The target is the ribosomal silencing factor RsfS from an Acidobacteriota bacterium.

Target sequence: MSADAALIADAVEDLKGIDLLVLNVRGLASFTDFLVICSGSSDRHVKAIVDGIKVKLRAANVTPLHTEGYEEGAWALIDFVDCLVNVFTPETRRFYQLERVWRDAPVLLGERAELLPEGQAVEESQTGPEDVSTGVSRA

Starting minibinder: QEEVERELEELKYEFRKRYRKITSEFIKSGDKGPDAREKLQDELAELFKSNREKVEEILKKAQ

Co-folded model of the target and the binder:
């Protein structure tokens, strides 16, 4: 895991980010090396995590190329070139399940969230439908 | 060799910009309609496939 990804992970932990996941995406995509995903408990917490990440990396002379979604705080993206950082509220993270796009990437830190089956297991909110074409096994 | 490295670097920049453009559509709109998750995931999967194909084309020229 690169030094930048480690600093990002440290910043997320310092700011009490939730469910940190760091994936090695080399070999699946050529345009970045690591994907970092975590949650903040509110839009304000998401903004604080983004701020803390930027402060920690700037102290190491690393600045992001691009930041998006900061003001709304539902899904903030920070592009550090070799690291793409995604900070979500929990509702938005569960809705998009961005981790599913990267299911073949090795996990370097954290654990993948268990994805909910379609249908019935959730007490309160149902997410949008998903086309479940079968599947069976893919072990 | 230098040409291949330059082409790969240009491709890296192009595809990172395309990744951001795809995710930006969902970040800005906040679209949580019934098809939004699948649309995002399909667009990203197509991006990754195209990225791999173009990388392989560039590397083939270096052989």
């Amino acid at each position: 895991m690169s030094a930048d990804a480690a600093l990002i992970a440290d910043a997320v932990e310092d700011l009490k980010g939730i469910d940190l996941l760091v994936l090695n995406v080399r070999g699946l995509a050529s345009f970045t090396d690591f994907l970092v995903i975590c949650s903040g408990s509110s839009d304000r917490h998401v903004k604080a995590i983004v701020d803390g990440i930027k402060v920690k990396l700037r102290a190491a002379n690393v600045t992001p190329l691009h930041t998006e979604g900061y003001e709304e705080g539902a899904w903030a993206l920070i592009d550090f070139v070799d690291c793409l950082v995604n900070v979500f509220t929990p509702e938005t993270r569960r809705f998009y399940q961005l981790e599913r796009v990267w299911r073949d990437a090795p996990v370097l830190l954290g654990e993948r969230a268990e994805l909910l089956p379609e249908g019935q297991a959730v007490e309160e909110s149902q997410t949008g439908p998903e086309d479940v074409s079968t599947g069976v096994s893919r072990a | 060799q230098e040409e291949v490295e330059r082409e790969l670097e240009e491709l890296k920049y192009e595809f990172r910009k395309r990744y951001r453009k795809i995710t930006s559509e969902f970040i800005k709109s906040g679209d949580k309609g019934p098809d939004a998750r699948e649309k995002l995931q399909d667009e990203l999967a197509e991006l990754f496939k195209s990225n791999r194909e173009k990388v392989e084309e560039i590397l083939k020229k270096a052989q």

Nothing here is measured in the lab: all structures and binding effects are computational predictions.

Round 1 is p.Gly33Pro/p.Ala45Glu/p.Asn51Asp. The binder's Gly33, in the loop between its two helices, grazes target Phe95. On the second helix, Ala45 has no lasting partner and Asn51 hydrogen-bonds to target Ser30. The trio is predicted to stabilize the complex and becomes the incumbent. Asp51 keeps those bonds, while Pro33 and Glu45 add no direct contact. Proline may stiffen the loop and glutamate may make the helix surface more polar, but no swap can be credited alone.

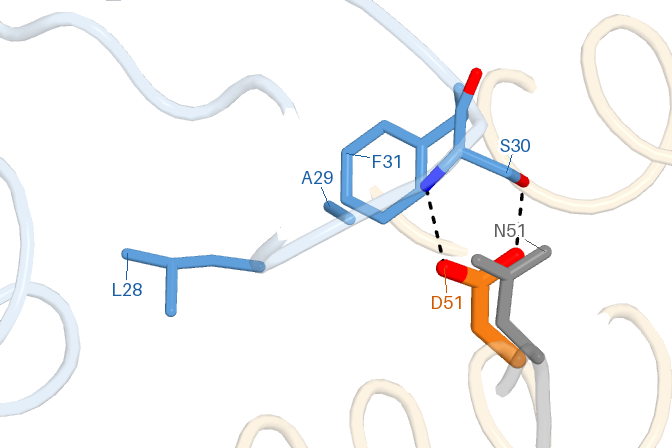
The p.Asn51Asp swap near target Ser30 and Phe31, with the old side chain gray, the new one orange and target residues blue. Only one of the repeated predictions is pictured each time, with dashes for its possible hydrogen bonds; a bond that most other predictions lack is treated as absent in the text.

Round 2 changes the loop with p.Lys32Leu/p.Pro33Ser. Binder Lys32 hydrogen-bonds to target Thr92 and rests on Phe95, which Pro33 brushes. Predicted binding is weaker. Leu32 lies against target Phe95 and Tyr96 but cannot make the hydrogen bond, and Ser33 has no stable contact. The lost bond or a looser loop could be responsible.

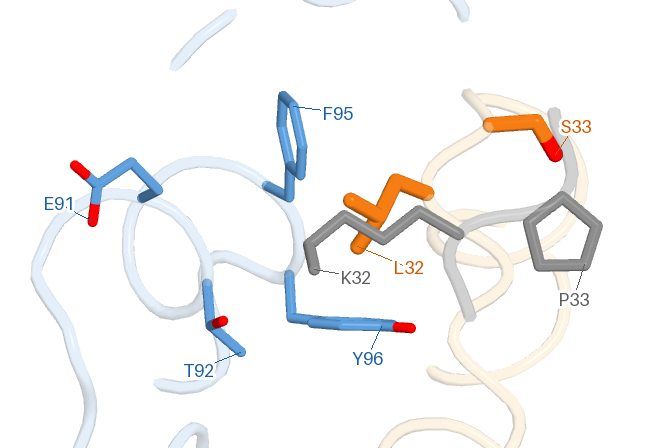
The p.Lys32Leu/p.Pro33Ser swaps beside target Thr92, Phe95 and Tyr96.

Round 3 tries p.Thr23Glu/p.Lys28Leu/p.Asp51Lys. On the first helix, Thr23 touches target Trp75 and Lys28 forms a salt bridge with target Glu68, while Asp51 holds target Ser30. The variant ranks far worse, and no reliable bound structure emerges. Placing a charge against tryptophan, removing a salt bridge and reversing the charge at binder position 51 are all plausible causes.

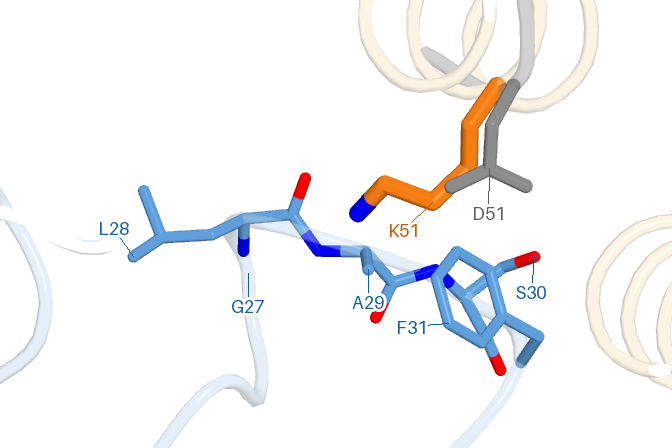
The p.Asp51Lys swap, overlaid on the incumbent's pose, near target Ser30 and Phe31.

In round 4, p.Phe15Asp/p.Phe26Tyr/p.Asp51Thr alters the binder's ring against target Phe31, a backbone hydrogen bond partner of target Tyr96, and the link to target Ser30. The combination is predicted to be harmful. Tyr26 preserves the backbone bond, but Asp15 and Thr51 only skim the target. Lost aromatic packing and lost bonds to Ser30 probably explain the decline.

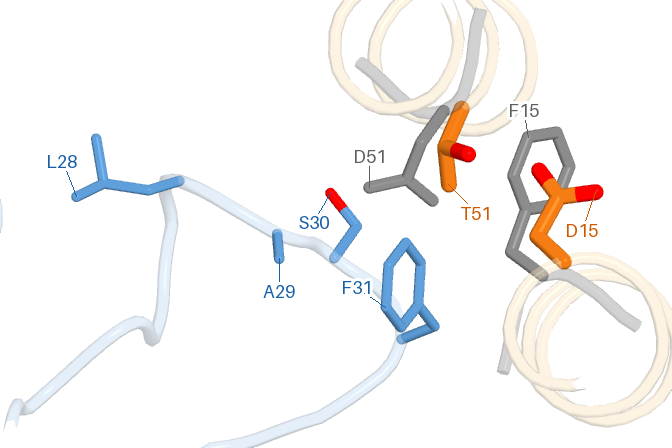
The p.Phe15Asp/p.Asp51Thr swaps around target Ser30 and Phe31.

Round 5 brings p.Arg37Lys/p.Glu45Leu. Binder Arg37 bonds to the backbone of target Phe95 and leans on Tyr96, whereas Glu45 has no regular partner. The pair is predicted to be harmless, with no gain, so the incumbent stays. Lys37 bonds to target Gln97 instead, though it approaches the like charge of Arg100, and these effects may cancel. Leu45 makes no lasting contact.

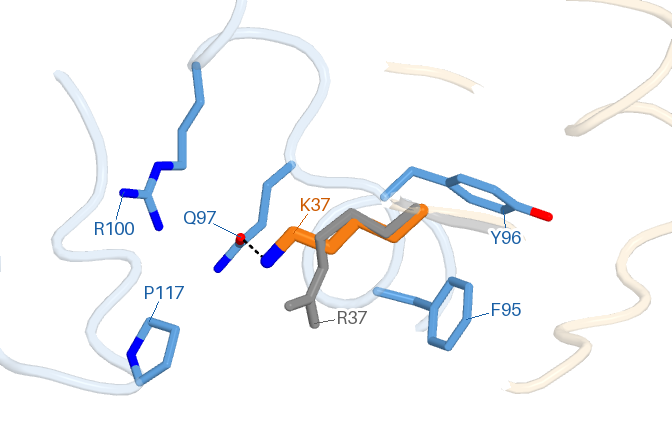
The p.Arg37Lys swap near target Phe95, Gln97 and Arg100, with the old binder overlaid on the new pose.

Round 6 is p.Ser24Ala/p.Arg52Met. The binder's Ser24 hydrogen-bonds to target Glu68 and touches Trp75, while Arg52 scarcely reaches target Gly27 and Leu28. This design is predicted to bind better and takes over as the incumbent. Ala24 keeps the packing without the bond, and Met52 settles on target Leu28 and Ala29. Methionine likely suits that nonpolar patch better than a charged group does, and alanine favors a helix, so either may contribute.

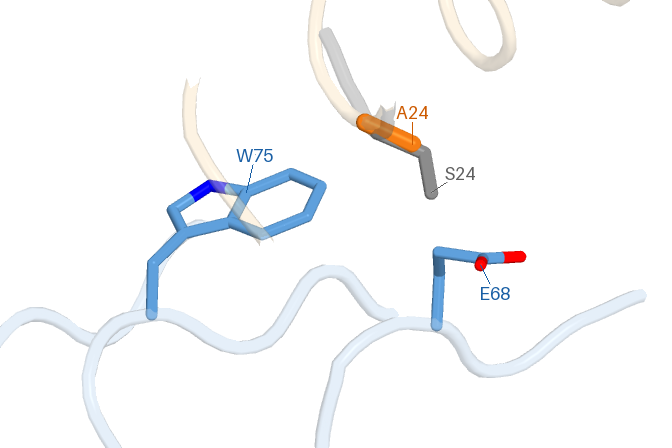
The p.Ser24Ala swap next to target Glu68 and Trp75.

Round 7 combines p.Phe15Lys/p.Lys32Met/p.Arg37Ala. Binder Phe15 covers target Phe31, Lys32 lies along target Glu91, Thr92 and Phe95, and Arg37 bonds to the Phe95 backbone. Together, the swaps are predicted to destabilize the complex. Met32 and Ala37 both touch target Phe95 and Tyr96, though the backbone bond is gone. Lys15 still reaches target Phe31, but a charged chain is probably a poor substitute for a ring, echoing round 4.

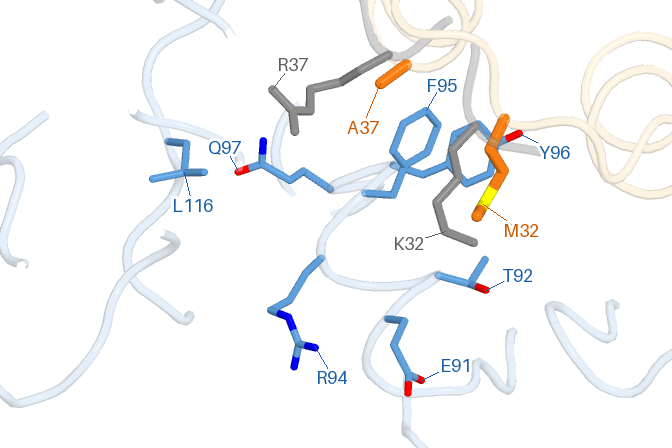
The p.Lys32Met/p.Arg37Ala swaps near target Thr92, Phe95 and Tyr96.

Round 8 tests p.Thr23Ser/p.Arg37Ala/p.Phe48Leu. The binder's Thr23 sits on target Trp75, Arg37 bonds to the target Phe95 backbone, and Phe48 meets target Phe31, Val101 and Trp102. Predicted binding is stronger, and all three swaps enter the incumbent. Ser23 stays on Trp75, Ala37 rests on Phe95 and Tyr96, and Leu48 trades Val101 for target Ala29. Binder Phe26 and Ala36 also gain packing on the Phe95 and Tyr96 patch, so smaller side chains may let the helices seat better. Since Ala37 appears here too, round 7's loss more likely comes from its companions.

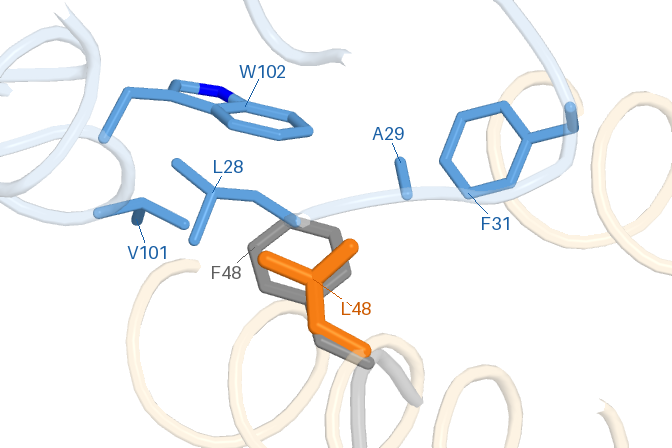
The p.Phe48Leu swap among target Ala29, Phe31, Val101 and Trp102.

Next is round 9, p.Arg16Trp/p.Ala37Tyr/p.Gln41Leu. Binder Arg16 forms a salt bridge with target Asp79 and a hydrogen bond to the Phe31 backbone. Ala37 touches target Phe95 and Tyr96, and Gln41 bonds to the Tyr96 backbone. The set is predicted to be very harmful, leaving no trustworthy pose. Tryptophan cannot reproduce arginine's charge pairing, and either new ring might crowd the interface.

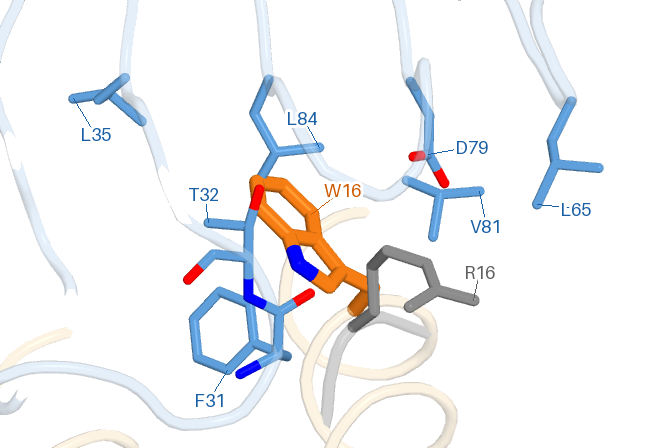
The p.Arg16Trp swap, overlaid on the incumbent's pose, near target Phe31, Asp79 and Val81.

Round 10 makes p.Leu11Glu/p.Lys12Glu/p.Tyr19Phe. The binder's Leu11 grazes target Ser30, Lys12 rests on Ser30 and Phe31, and Tyr19 nestles among target Phe31, Leu84 and Trp102. The result ranks far worse. Phe19 keeps the same partners, but binder Arg20 loses its salt bridge to target Asp79. The added glutamates may be unwelcome near an acidic part of the target, although the missing tyrosine hydroxyl could also matter.

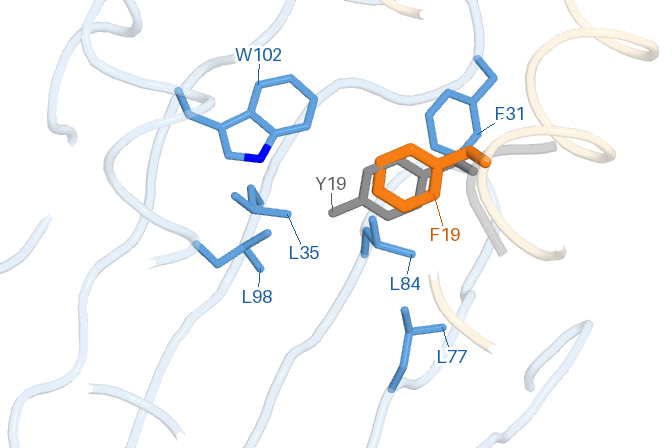
The p.Tyr19Phe swap among target Phe31, Leu84 and Trp102.

Round 11 is p.Lys28Asn/p.Lys32Met. By now, binder Lys28 only brushes target Glu68, and Lys32 lies on target Phe95 and Tyr96. Predicted binding is essentially unchanged, and neither swap is kept. Asn28 hydrogen-bonds to Glu68 and Met32 retains Phe95. Neither lysine seems essential, which further implicates binder Lys15 in round 7.

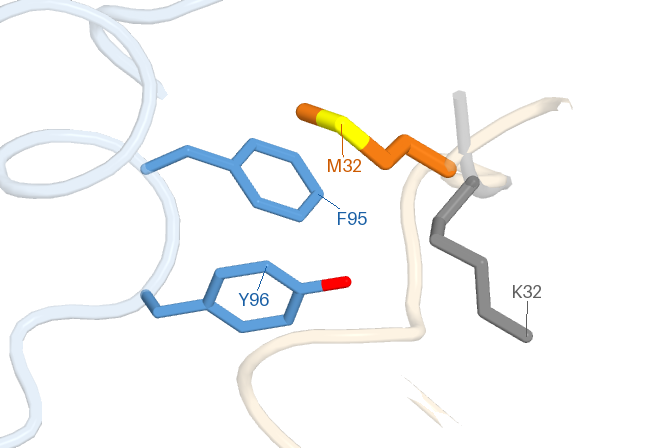
The p.Lys32Met swap beside target Phe95 and Tyr96.

In round 12, p.Ala37Lys/p.Gln41Leu replaces the binder's alanine on target Phe95 and Tyr96, and its glutamine, which bonds to the Tyr96 backbone and touches target Arg100 and Val101. The variant ranks about level with the incumbent and is set aside. Lys37 again bonds to target Gln97 near Arg100, while Leu41 keeps only Val101. Leucine looks tolerable here, shifting suspicion for round 9 toward the two aromatic swaps.

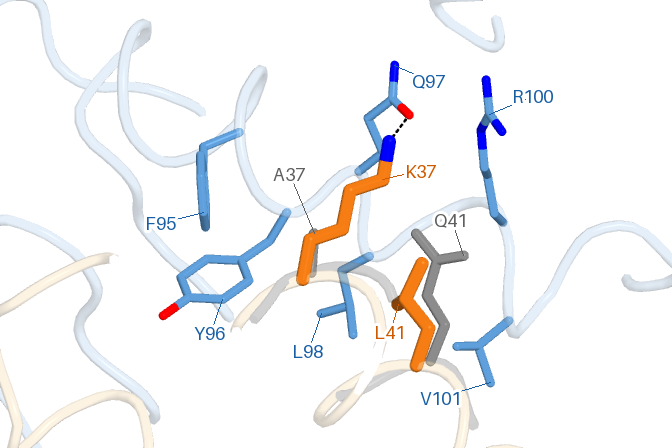
The p.Ala37Lys/p.Gln41Leu swaps near target Tyr96, Gln97, Arg100 and Val101.

Round 13 tries p.Arg16Leu/p.Gln41Arg/p.Glu45Val. Binder Arg16 pairs with target Asp79, Gln41 lies against target Arg100, and Glu45 now has a salt bridge with target Arg103. The swaps are predicted to destabilize the complex severely, and the model finds no dependable pose. Both salt bridges become impossible, and Arg41 would bring positive charge toward a basic patch. As in round 9, losing binder Arg16 is a likely contributor.

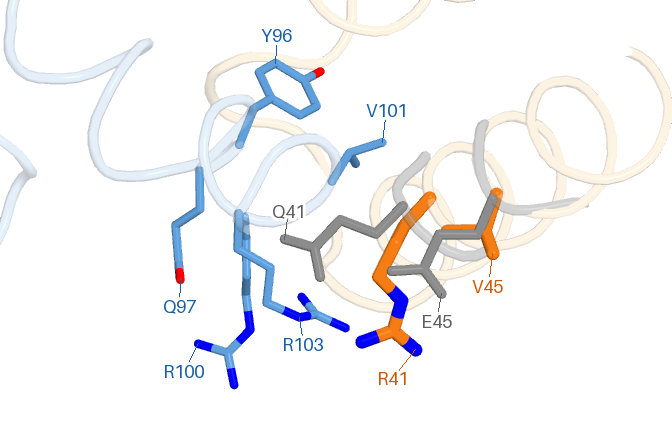
The p.Gln41Arg/p.Glu45Val swaps, overlaid on the incumbent's pose, near target Arg100, Val101 and Arg103.

Round 14 is p.Lys28Arg/p.Glu45Leu/p.Asp51Ala. The binder's Lys28 skims target Glu68, Glu45 pairs with target Arg103, and Asp51 bonds to target Ser30. This version is predicted to bind worse. Arg28 gains a salt bridge to Glu68 and Leu45 finds target Val101, but Ala51 cannot hold Ser30, and binder Met52 slips off target Leu28 and Ala29. With Leu45 tolerated in round 5, albeit in an earlier design, the lost grip on Ser30 is the likelier cause.

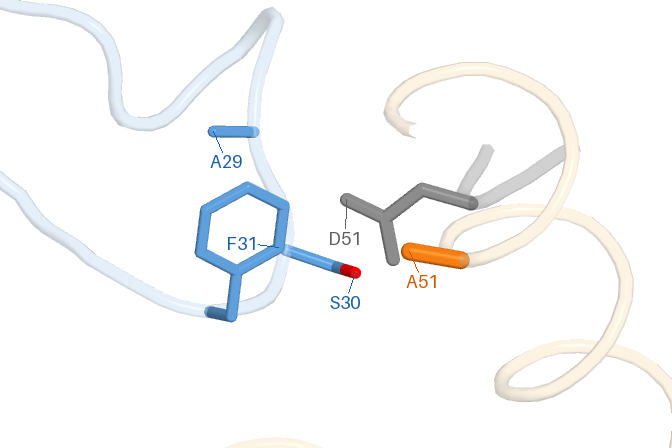
The p.Asp51Ala swap beside target Ala29, Ser30 and Phe31.

Round 15 introduces p.Leu44Trp/p.Asp51Tyr, where binder Leu44 touches target Val101 and Asp51 bonds to both the side chain and backbone of target Ser30. Predicted binding is much weaker. Trp44 reaches target Trp75, Leu98 and Val101, and Tyr51 spreads over target Ala29 to Phe31, keeping only the backbone bond. Meanwhile, binder Tyr19 loses target Trp102 and Met52 loses target Leu28. The large rings probably gain their contacts by displacing neighbors.

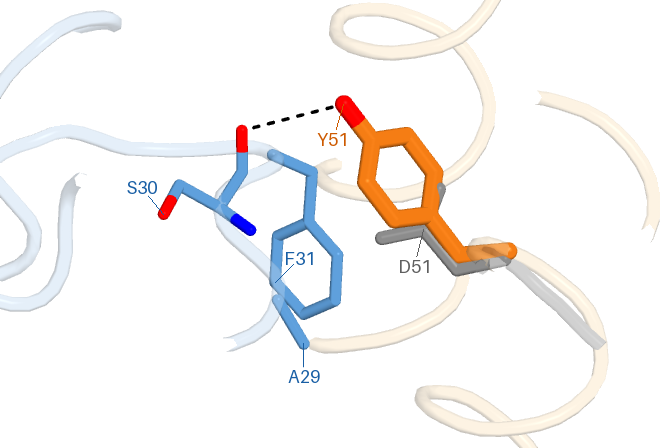
The p.Asp51Tyr swap near target Ala29, Ser30 and Phe31, with the old binder overlaid on the new pose.

Round 16 makes p.Lys12Arg/p.Ser23Gln/p.Leu40Gln. Binder Lys12 rests on target Ser30 and Phe31, Ser23 on target Trp75, and Leu40 on Trp75 and Tyr96. The trio ranks worse. Arg12 adds salt bridges to target Asp33 and Asp82, though binder Arg16 loses its backbone bond to Phe31. Both glutamines keep their aromatic partners, and the cost of burying polar amides there may outweigh the new charge pairs.

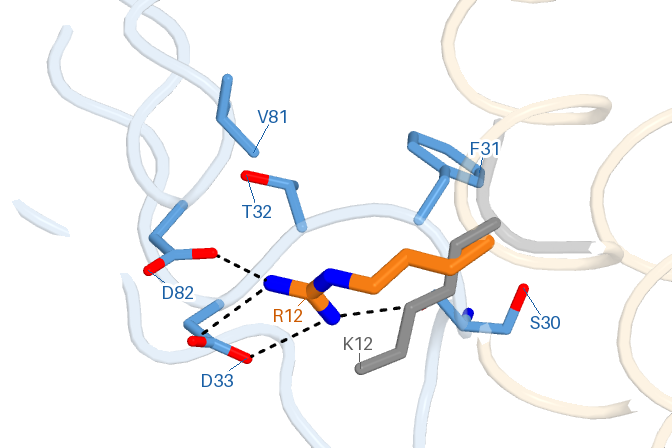
The p.Lys12Arg swap near target Ser30, Phe31, Asp33 and Asp82.

For round 17, the swaps are p.Leu11Trp/p.Tyr19Ile. The binder's Leu11 hardly meets target Ser30, while Tyr19 spans target Phe31, Leu84 and Trp102. The pair is predicted to bind far worse. Trp11 remains peripheral, Ile19 reaches only Phe31, and binder Lys12, Leu48 and Asp51 all lose their packing on that ring. Isoleucine is probably too short to fill the space tyrosine occupies.

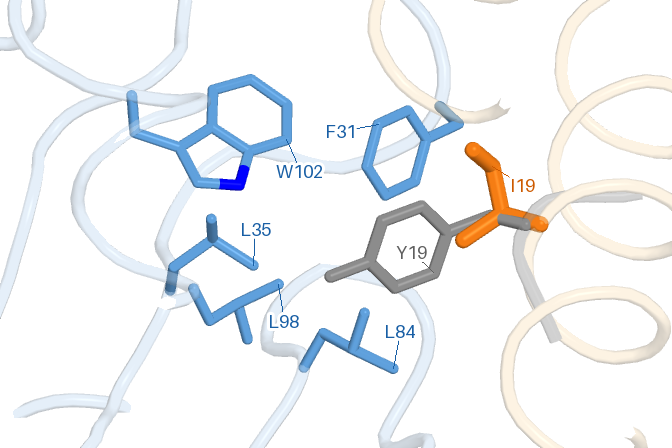
The p.Tyr19Ile swap among target Phe31, Leu84 and Trp102.

Round 18 is p.Ile27Lys/p.Leu48Met. Binder Ile27 lies against target Glu68 and Trp75, and Leu48 against target Ala29, Phe31 and Trp102. The change is predicted to be strongly harmful. Lys27 gains a salt bridge with Glu68, but Met48 shifts away from Phe31, and binder Arg16, Tyr19 and Ser23 each lose an interaction. The new charge pair apparently cannot compensate for disturbed packing.

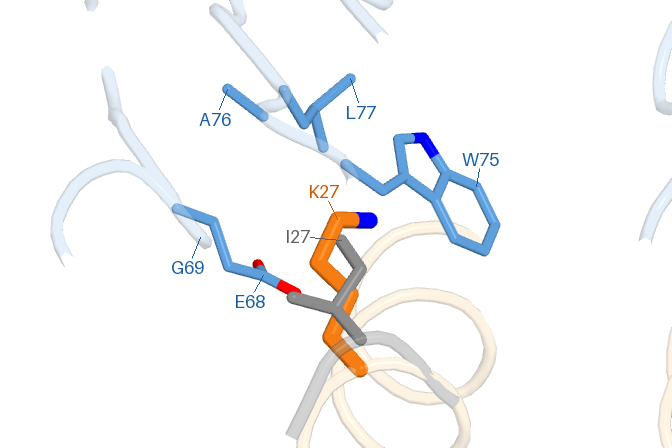
The p.Ile27Lys swap next to target Glu68 and Trp75.

Round 19 tests p.Lys12His/p.Pro33Ile. The binder's Lys12 touches target Ser30 and Phe31, and Pro33 brushes target Phe95. The predicted effect is neutral, so the incumbent stands. His12 keeps the packing and bonds to the Ser30 backbone, while Ile33 has no lasting contact. Both positions seem to allow some variety, and proline itself appears dispensable.

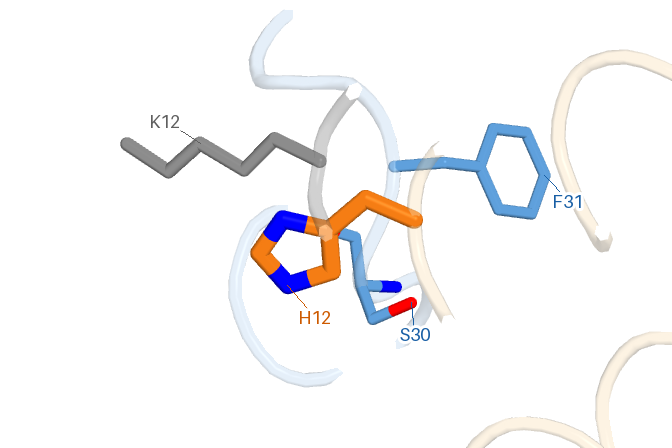
The p.Lys12His swap beside target Ser30 and Phe31.

The best design is the round 8 incumbent, which has a confidently modelled interface and ranks far better than the start. It carries p.Thr23Ser/p.Ser24Ala/p.Gly33Pro/p.Arg37Ala/p.Ala45Glu/p.Phe48Leu/p.Asn51Asp/p.Arg52Met.

Final sequence: QEEVERELEELKYEFRKRYRKISAEFIKSGDKPPDAAEKLQDELEELLKSDMEKVEEILKKAQ

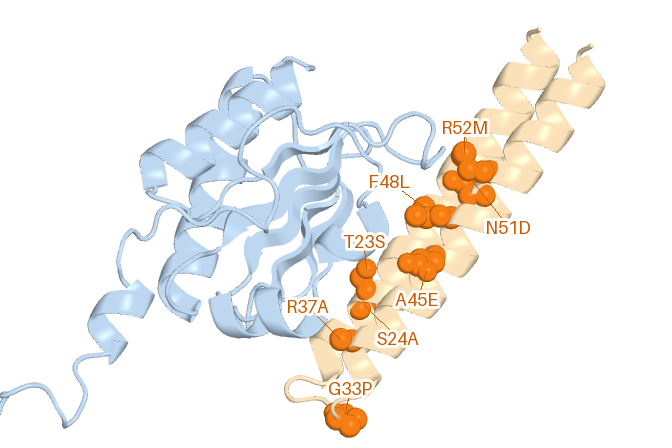
The whole final complex, with the target pale blue, the binder pale orange and side chains that differ from the start as orange spheres.

Because swaps always come in groups, the preferences at single positions are inferences. The predictions favor a binder that surrounds target Phe31 with aromatic Phe15 and Tyr19 and a moderately sized Leu48, with the latter two also reaching target Trp102. Binder Ile27, Leu40 and Leu44 supply nonpolar cover for target Trp75, Tyr96 and Val101, and Met52 does the same for target Leu28 and Ala29. Small side chains work well at binder positions 23, 24 and 37.

The favored polar anchors are binder Arg16 and Arg20 at target Asp79, and Asp51 at target Ser30. Every variant that replaces Arg16 or Asp51 ranks worse, whereas binder positions 12, 28, 32, 33, 41 and 45 accept some substitutions. The predictions argue against acids near binder position 12, new charges or amides in the nonpolar contacts, and bulky rings where compact residues already fit. An extra salt bridge is not expected to help if it disturbs the packing around it.